The surface this nanobody covered, on a GIY-YIG nuclease family protein from the Pseudomonas aeruginosa group, was made mostly of loops, with aromatic and aliphatic side chains among polar and charged ones. All structures and changes in binding described here were predicted, and none was measured.

Target sequence: MNYGFIYCLENRAFPGIYKVGMTERSPSTRCDELSSSTSIPHPFEILFYMEVESARTVEAMAFSLFDAVRVNASREFFKLDPIELYESLKQYAMTDYVSPDFLLMQHRKVDEVSA

Starting nanobody: EVQLVESGGGLVQPGGSLTLSCAASGFIENPLANAWYRQAPGKKRELVAGILSDGNTYYMDSVKGRFTISRDNAKNSVYLQMNSLRAEDTAVYYCATLYIDDDELEAVWGQGTLVTVSS

Structure prediction before any mutation:
Amino acid sequence: MNYGFIYCLENRAFPGIYKVGMTERSPSTRCDELSSSTSIPHPFEILFYMEVESARTVEAMAFSLFDAVRVNASREFFKLDPIELYESLKQYAMTDYVSPDFLLMQHRKVDEVSA
Amino acid sequence: EVQLVESGGGLVQPGGSLTLSCAASGFIENPLANAWYRQAPGKKRELVAGILSDGNTYYMDSVKGRFTISRDNAKNSVYLQMNSLRAEDTAVYYCATLYIDDDELEAVWGQGTLVTVSS
């Protein structure tokens, strides 16, 4: 059992491509670490994260569900719709955080479906 | 090992056009994108335009409709067509190949080519 967080990060240098991972520490701290290790002058930004009881298991499930849209088979980057990822995982979330930008994405998608 | 060489920069009047070229030598396994960045004096380097390996293109708002990125895989080259140039487009322009290495986002950068838009 690996209590922790599942996170979804974006980077404006790669629109439409998202880093999905897990951390047993603060997602904000992890995001800062990842941003400082890149040679690209754009930091990662958190779209959402979820607190879960079994982070490694939930991460593996997410990777399995979205394997077909993985950018690189050995990497944690995916060409996915972050709303579909969120919806696939929300049943496992004890708590969650969604960014203002992700909230706007969710509202636009609801309007699109209702139209 | 990959080396990128930009060309096509120069002095141009407002409203004019330039085509920047970026020739690549060498190979990067599974590149994610080719991009153009620019850096004006005293400012941070900013993304101008990119083209993903699947061909999808993206632009910063201030250049959308004026600039066009393209790629010729046979010539291992990337281009930036710049139209309706403005004084604020003055900068050193850098091409980059963006890729993922061991869960890190990485870039190979060219040396830069200066574009000056001035009367």

At the start, binder Leu32 and Ala33 in CDR1 and Leu98 and Leu105 in CDR3 gathered around target Phe14. CDR2 reached target Ala13, Pro15 and Lys79, while the framework covered target Pro41 and His42. Each mutant was made from, and compared with, the best design so far, initially this nanobody. All replacements were in the binder.

With p.Tyr58Phe + p.Glu104Gln, computed binding went down sharply. Binder Tyr58 in CDR2 had rested on target Ala13 and Pro15 and hydrogen-bonded to the Ala13 backbone, whereas binder Glu104 only grazed target Ser37. The mutant could not be placed reliably. Losing the tyrosine hydroxyl was a plausible cause, but neither replacement was tested alone.

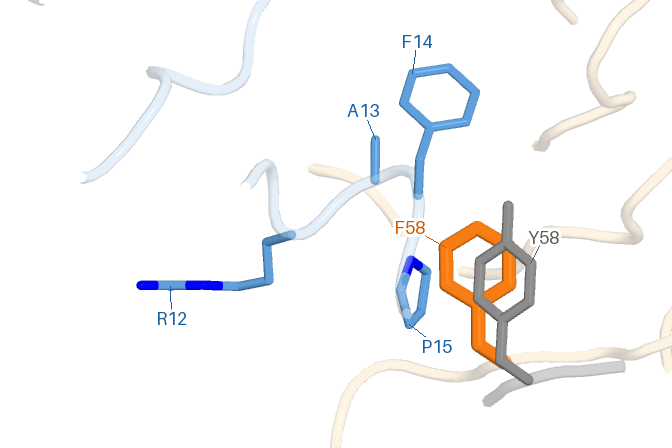
Binder p.Tyr58Phe beside target Ala13 and Pro15, with the old side chain gray, the new one orange and target residues blue. Here and below, any dashes link polar atoms that lie close in one sampled model; only those that persist from model to model count as bonds in the text.

The single replacement p.Leu98Tyr left computed binding about level. This CDR3 side chain moved its contact from target Phe14 to Ala13 and Ile40. Binder Tyr37 gained a hydrogen bond to target His42, while binder Asp103 and Glu106 lost theirs to target Glu76 and Ser39, so gains and losses may have cancelled.

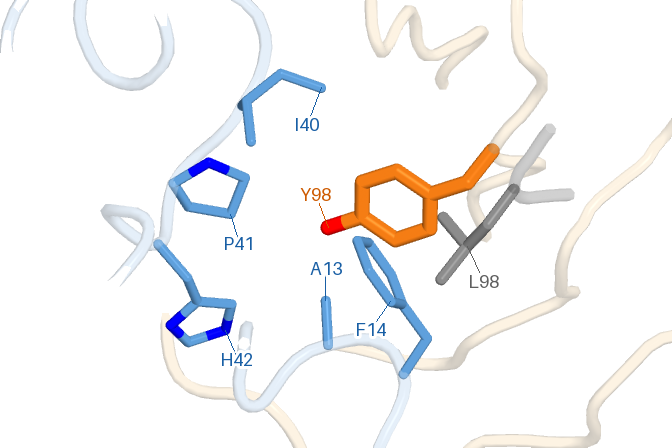
Binder p.Leu98Tyr with target Ala13, Phe14 and Ile40.

Computed binding fell steeply for p.Leu32Phe + p.Tyr58Leu. Binder Leu32 had lain against target Phe14 and Ile17, and leucine at binder position 58 could not reproduce tyrosine's hydrogen bond. No dependable complex emerged to show which change mattered.

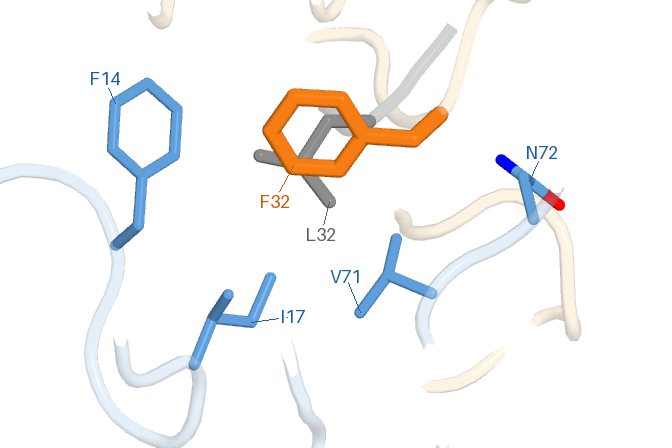
Binder p.Leu32Phe near target Phe14 and Ile17.

With p.Leu98Phe, computed binding went up, and the replacement was carried forward. Like tyrosine, phenylalanine exchanged target Phe14 for Ala13 and Ile40, with the same hydrogen bonds gained and lost elsewhere. Binder Asp54 also settled against target Lys79. A ring probably suited this nonpolar patch best without a hydroxyl, which is costly to remove from water.

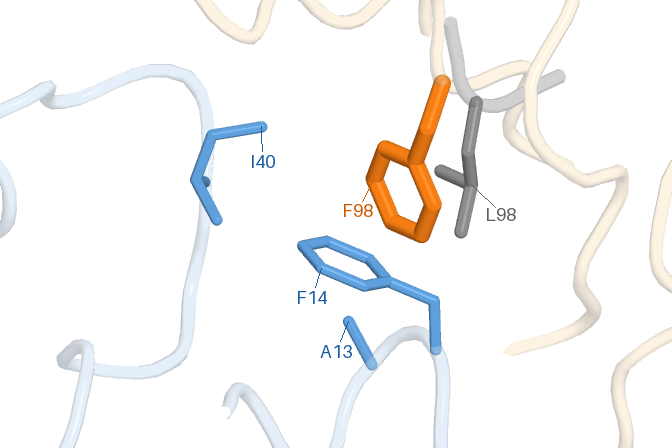
Binder p.Leu98Phe with target Ala13, Phe14 and Ile40.

The mutant p.Leu52Glu + p.Phe98Leu sent computed binding far down. In CDR2, binder Leu52 had covered target Phe14 and Ile17, but glutamate only skimmed target Pro15 and Lys79. Binder position 98 reverted to its earlier contact, and the hydrogen bond from binder Tyr37 disappeared. A charge beside hydrophobic residues likely added to the cost of losing the ring.

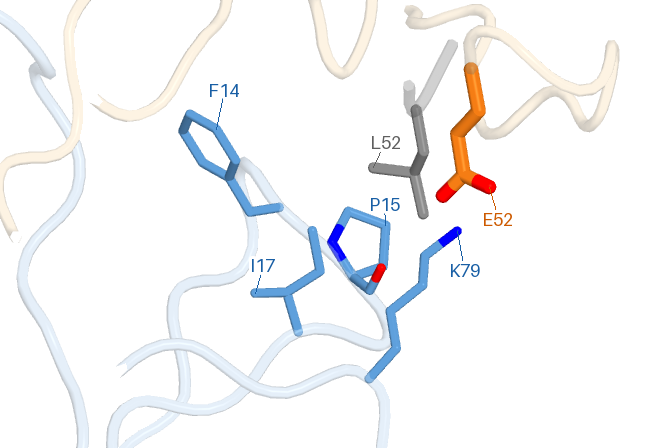
Binder p.Leu52Glu among target Phe14, Pro15, Ile17 and Lys79.

For p.Tyr58Val + p.Ile100Thr, computed binding dropped a long way, and the binding orientation became uncertain. Valine lacked the ring and hydroxyl that had met target Ala13 and Pro15. Threonine put a polar group where binder Ile100 had touched target Ser74 and Phe77. Either could have hurt.

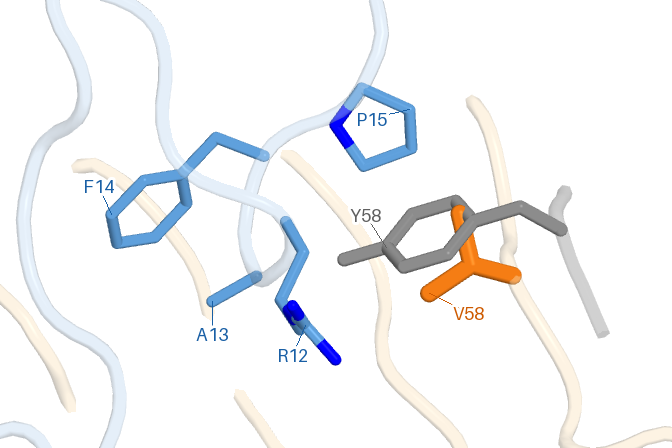
Binder p.Tyr58Val beside target Ala13 and Pro15.

Combining p.Leu32Val + p.Tyr58Phe lowered computed binding greatly, again without a trustworthy structure. The shorter valine may have reached target Phe14 and Ile17 less well than leucine, and phenylalanine could not hydrogen-bond to the target Ala13 backbone through its side chain.

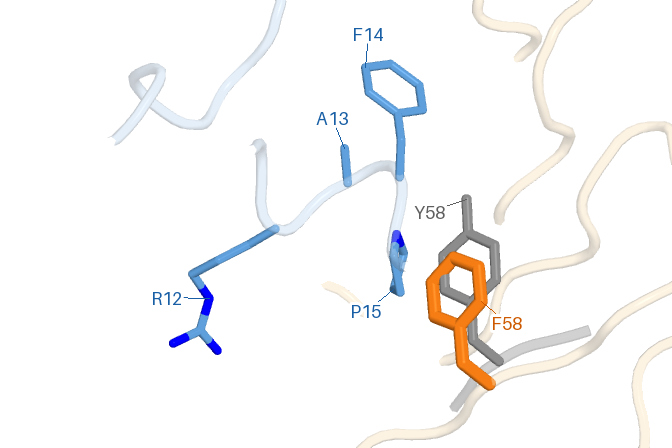
Binder p.Tyr58Phe along target Arg12 to Pro15.

After p.Tyr58Gly + p.Asp103Thr, computed binding was much lower. Glycine removed the whole side chain facing target Ala13 and Pro15, while binder Asp103 in CDR3 had hydrogen-bonded to the target Arg75 backbone. The new model was too uncertain to read contacts from.

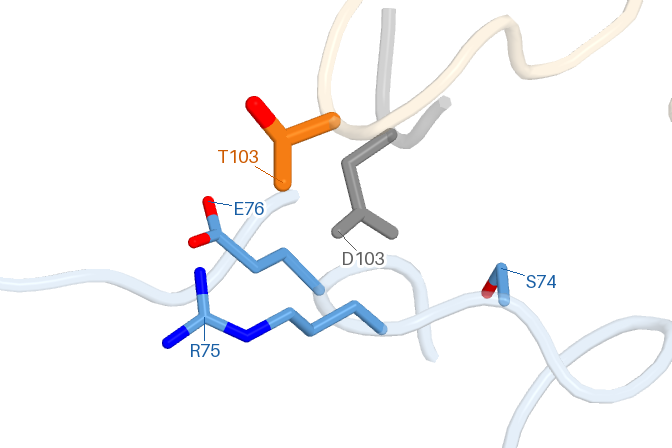
Binder p.Asp103Thr near target Ser74, Arg75 and Glu76.

Computed binding rose with p.Pro31Val + p.Leu105Pro, and both were kept. Binder Pro31 had made a backbone hydrogen bond to target Asn72, whereas valine only brushed target Val71 and Asn72. Binder Pro105 retained leucine's contacts with target Ile40 and Phe44, traded target Phe14 for Phe77, and made a backbone hydrogen bond to target Thr38. Binder Phe98 now reached target Phe14, and binder Leu32 reached target Phe77. Because proline restricts the backbone, both loops may have reseated, though the credit could not be divided.

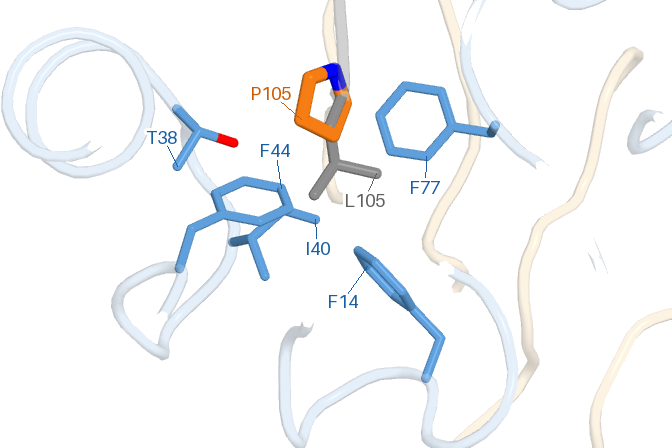
Binder p.Leu105Pro among target Phe14, Thr38, Ile40, Phe44 and Phe77.

On its own, p.Leu32Phe brought computed binding down. Leucine had spanned target Phe14, Ile17 and Phe77, but the ring kept only Phe14, and binder Leu52 lost target Phe14 and Pro15. The extra bulk apparently fitted this hydrophobic cluster less well.

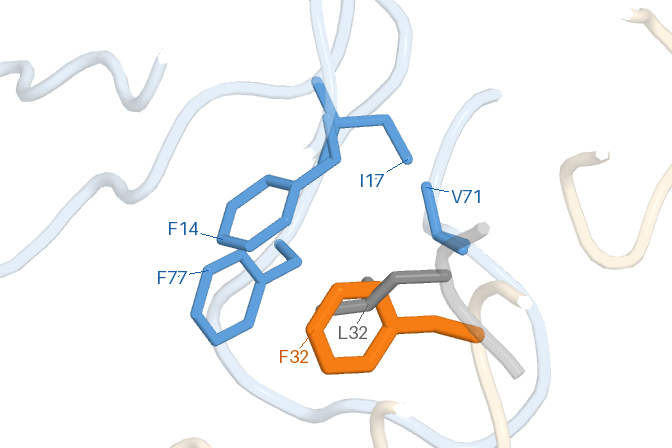
Binder p.Leu32Phe with target Phe14, Ile17, Val71 and Phe77.

The replacement p.Phe98Tyr caused a large fall in computed binding. Both rings touched target Ala13, Phe14, Ile40 and Pro41, so the contacts did not explain it. Burial of an unpaired hydroxyl was one possibility, consistent with tyrosine's earlier failure to match phenylalanine.

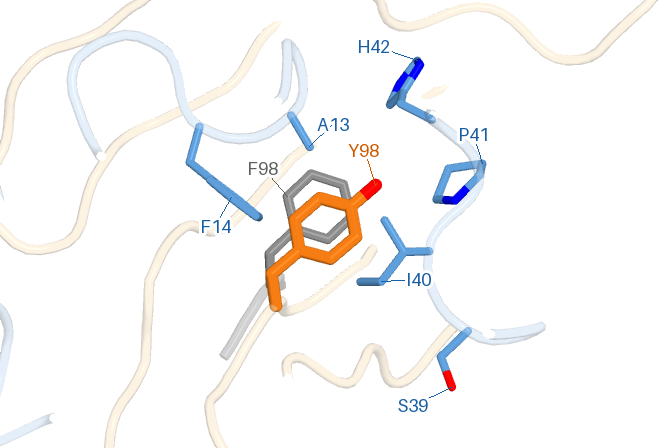
Binder p.Phe98Tyr among target Ala13, Phe14, Ile40 and Pro41.

With p.Leu32Ser + p.Asp54Glu, computed binding plunged and no convincing arrangement was found. Small, polar serine was probably a poor substitute for leucine against target Phe14, Ile17 and Phe77. Glutamate preserved the charge that binder Asp54 had used in a salt bridge to target Lys79, but on a longer arm.

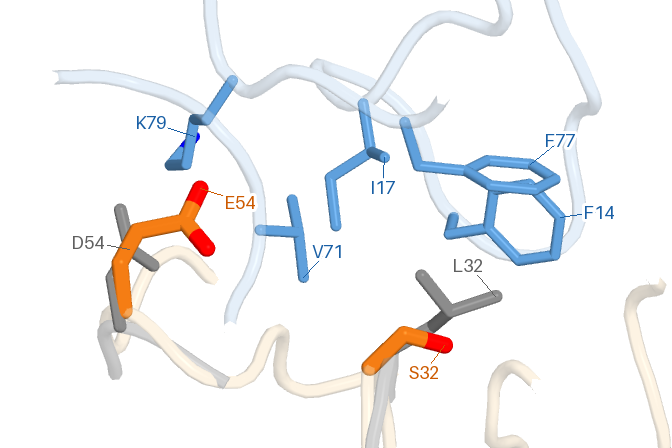
Binder p.Leu32Ser + p.Asp54Glu, superimposed on the earlier design's pose, near target Phe14, Ile17, Phe77 and Lys79.

The pair p.Ala33Lys + p.Leu52Tyr drove computed binding far down. Binder Ala33 had sat at the fringe of target Ala13 and Phe14, and binder Leu52 against target Phe14 and Pro15. Larger side chains, one of them charged, may have crowded that loop, but there was no reliable structure to check.

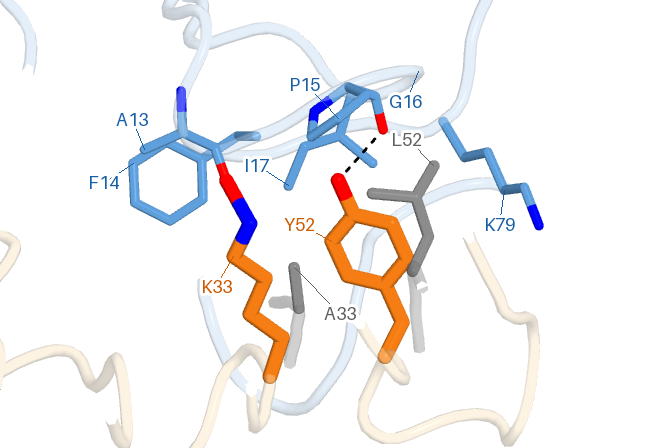
Binder p.Ala33Lys + p.Leu52Tyr around target Ala13 to Ile17 and Lys79.

For p.Asn56Asp + p.Ile100Val, computed binding went up, making this the best design so far. Binder Asn56 had hardly met target Lys79, whereas aspartate formed a salt bridge to it alongside binder Asp54. Valine kept isoleucine's contacts with target Ser74 and Phe77. Binder Leu32 and Leu52 also picked up target Val71 and Lys79, respectively. The charge pair was the likelier contributor, although it was not isolated.

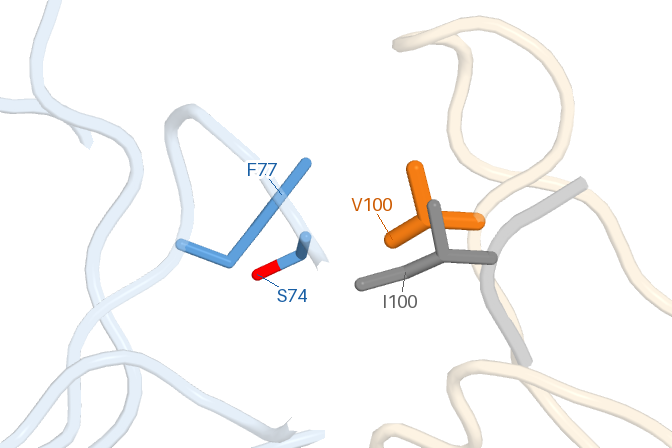
Binder p.Ile100Val beside target Ser74 and Phe77.

Computed binding declined with p.Phe98Trp + p.Val100Met. Tryptophan kept phenylalanine's partners and added a hydrogen bond to the target Ala13 backbone. However, methionine lost target Ser74, binder Leu32 lost target Phe77, and binder Asp103 came near the likewise negative target Glu76. Either larger side chain could have displaced its neighbors.

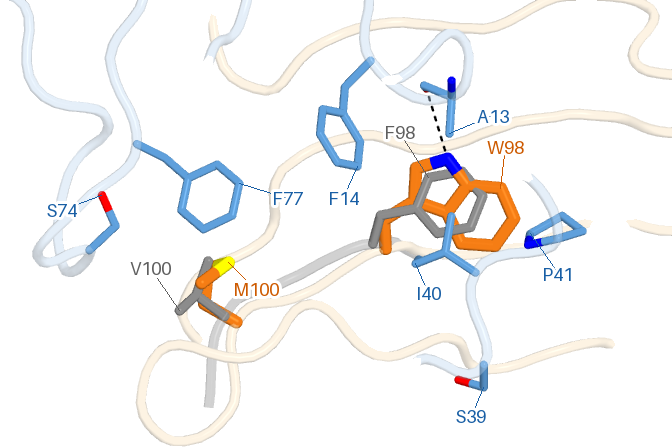
Binder p.Phe98Trp + p.Val100Met with target Ala13, Phe14, Ile40, Ser74 and Phe77.

Under p.Asp103Asn, computed binding hardly moved, so aspartate stayed. A salt bridge to target Arg75 gave way to contact with target Glu76. That bridge may have been worth little, or removing a negative charge near the glutamate may have compensated.

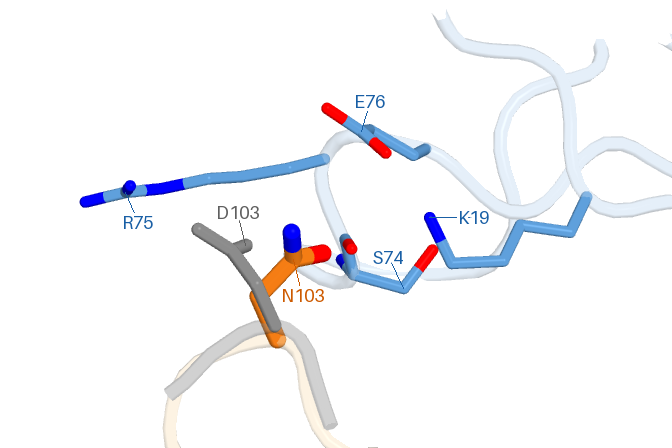
Binder p.Asp103Asn near target Arg75 and Glu76.

The mutant p.Asn30Pro + p.Ser53Thr left computed binding essentially unchanged and was not kept. Binder Asn30 had hydrogen-bonded to the target Ala73 backbone, and proline instead lay along target Asn72, Ala73 and Ser74, perhaps an even trade. Threonine, like serine, made only glancing contact with target Ile17, Val71 and Asn72.

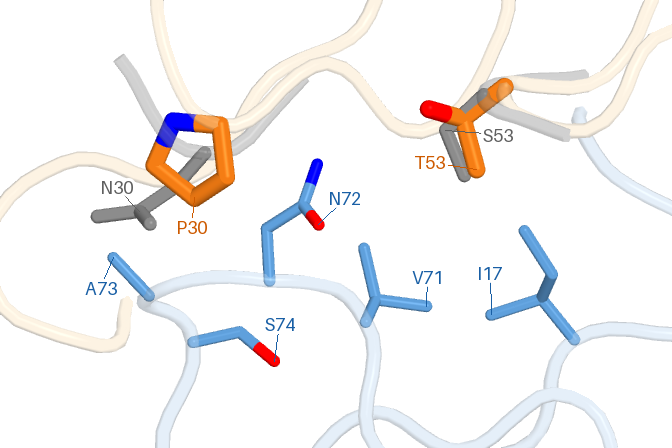
Binder p.Asn30Pro + p.Ser53Thr beside target Ile17 and Val71 to Ser74.

With p.Asp54Ser + p.Asp56Lys, computed binding went down. Serine still touched target Lys79, but the salt bridges were gone, the new lysine found no stable partner, and binder Leu52 lost its contact there. This fitted a preference for negative charge opposite the target's lysine.

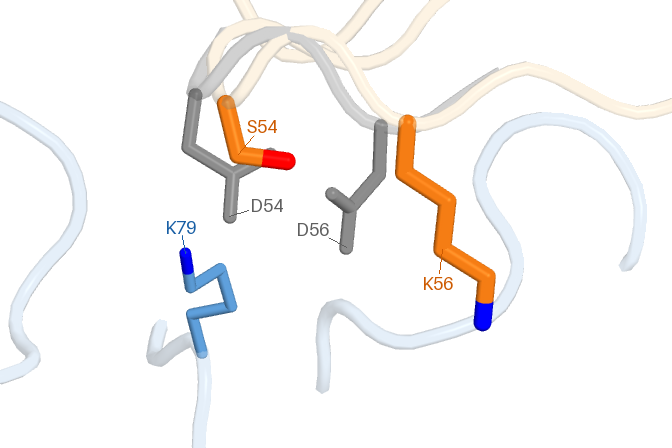
Binder p.Asp54Ser + p.Asp56Lys with target Lys79.

Computed binding fell heavily for p.Leu32Lys + p.Ser53Gly, and the nanobody's placement was unresolved. Binder Leu32 had nestled among target Phe14, Ile17, Val71 and Phe77, while binder Ser53 was peripheral. A charge in that nonpolar cluster was the likelier problem, though glycine could also have loosened CDR2.

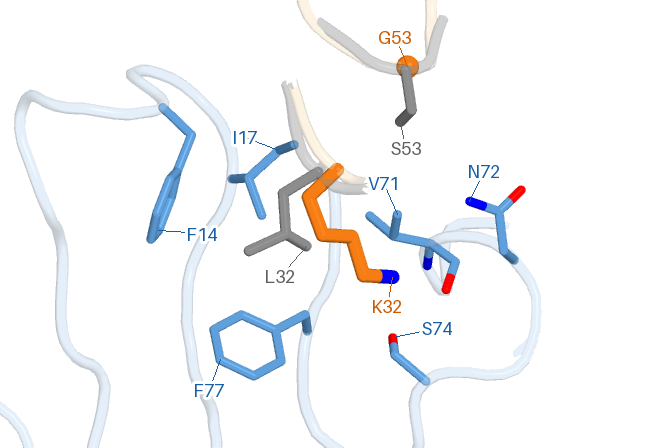
Binder p.Leu32Lys + p.Ser53Gly, superimposed on the earlier design's pose, near target Phe14, Ile17, Val71 and Phe77.

The best design overall carried p.Pro31Val + p.Asn56Asp + p.Leu98Phe + p.Ile100Val + p.Leu105Pro. Its computed binding was far above that of the start, and its interface was predicted with confidence.

Final nanobody: EVQLVESGGGLVQPGGSLTLSCAASGFIENVLANAWYRQAPGKKRELVAGILSDGDTYYMDSVKGRFTISRDNAKNSVYLQMNSLRAEDTAVYYCATFYVDDDEPEAVWGQGTLVTVSS

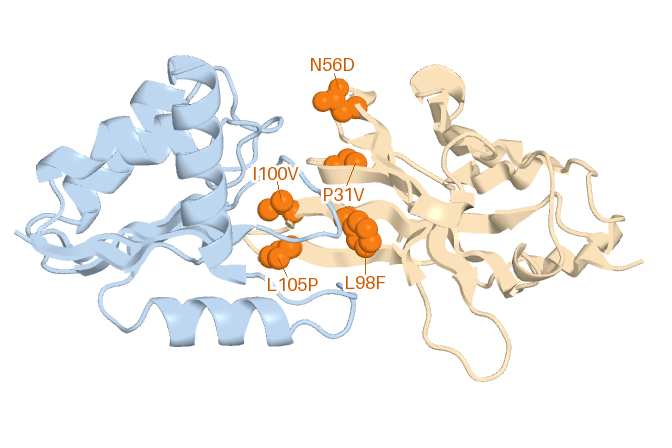
The whole final complex, with the target pale blue, the binder pale orange and side chains that differ from the start as orange spheres.

The predictions favored a closely fitted nonpolar surface around target Phe14, supplied by binder Leu32, Leu52 and Phe98. The clearest evidence came from single replacements: phenylalanine beat leucine and tyrosine at binder position 98, and leucine beat phenylalanine at 32. Binder Val31, Val100 and Pro105 were favored only within pairs, with Val100 and Pro105 lying compactly against target Phe77.

Around that center, the favored design had binder Tyr58 hydrogen-bonded to the target Ala13 backbone and the acidic binder Asp54 and Asp56 facing target Lys79. Every mutant lacking Tyr58 had far lower computed binding, although each carried a second replacement. Framework Tyr37 and Trp109 covered target Pro41 but were never varied, and binder positions 30, 53 and 103 tolerated proline, threonine and asparagine, respectively.

The predictions argued against a hydroxyl on the ring at binder position 98 and, mostly from paired replacements, against charged, polar or bulkier side chains at 32, 33 and 52, against giving up Tyr58, and against removing the negative charge opposite target Lys79.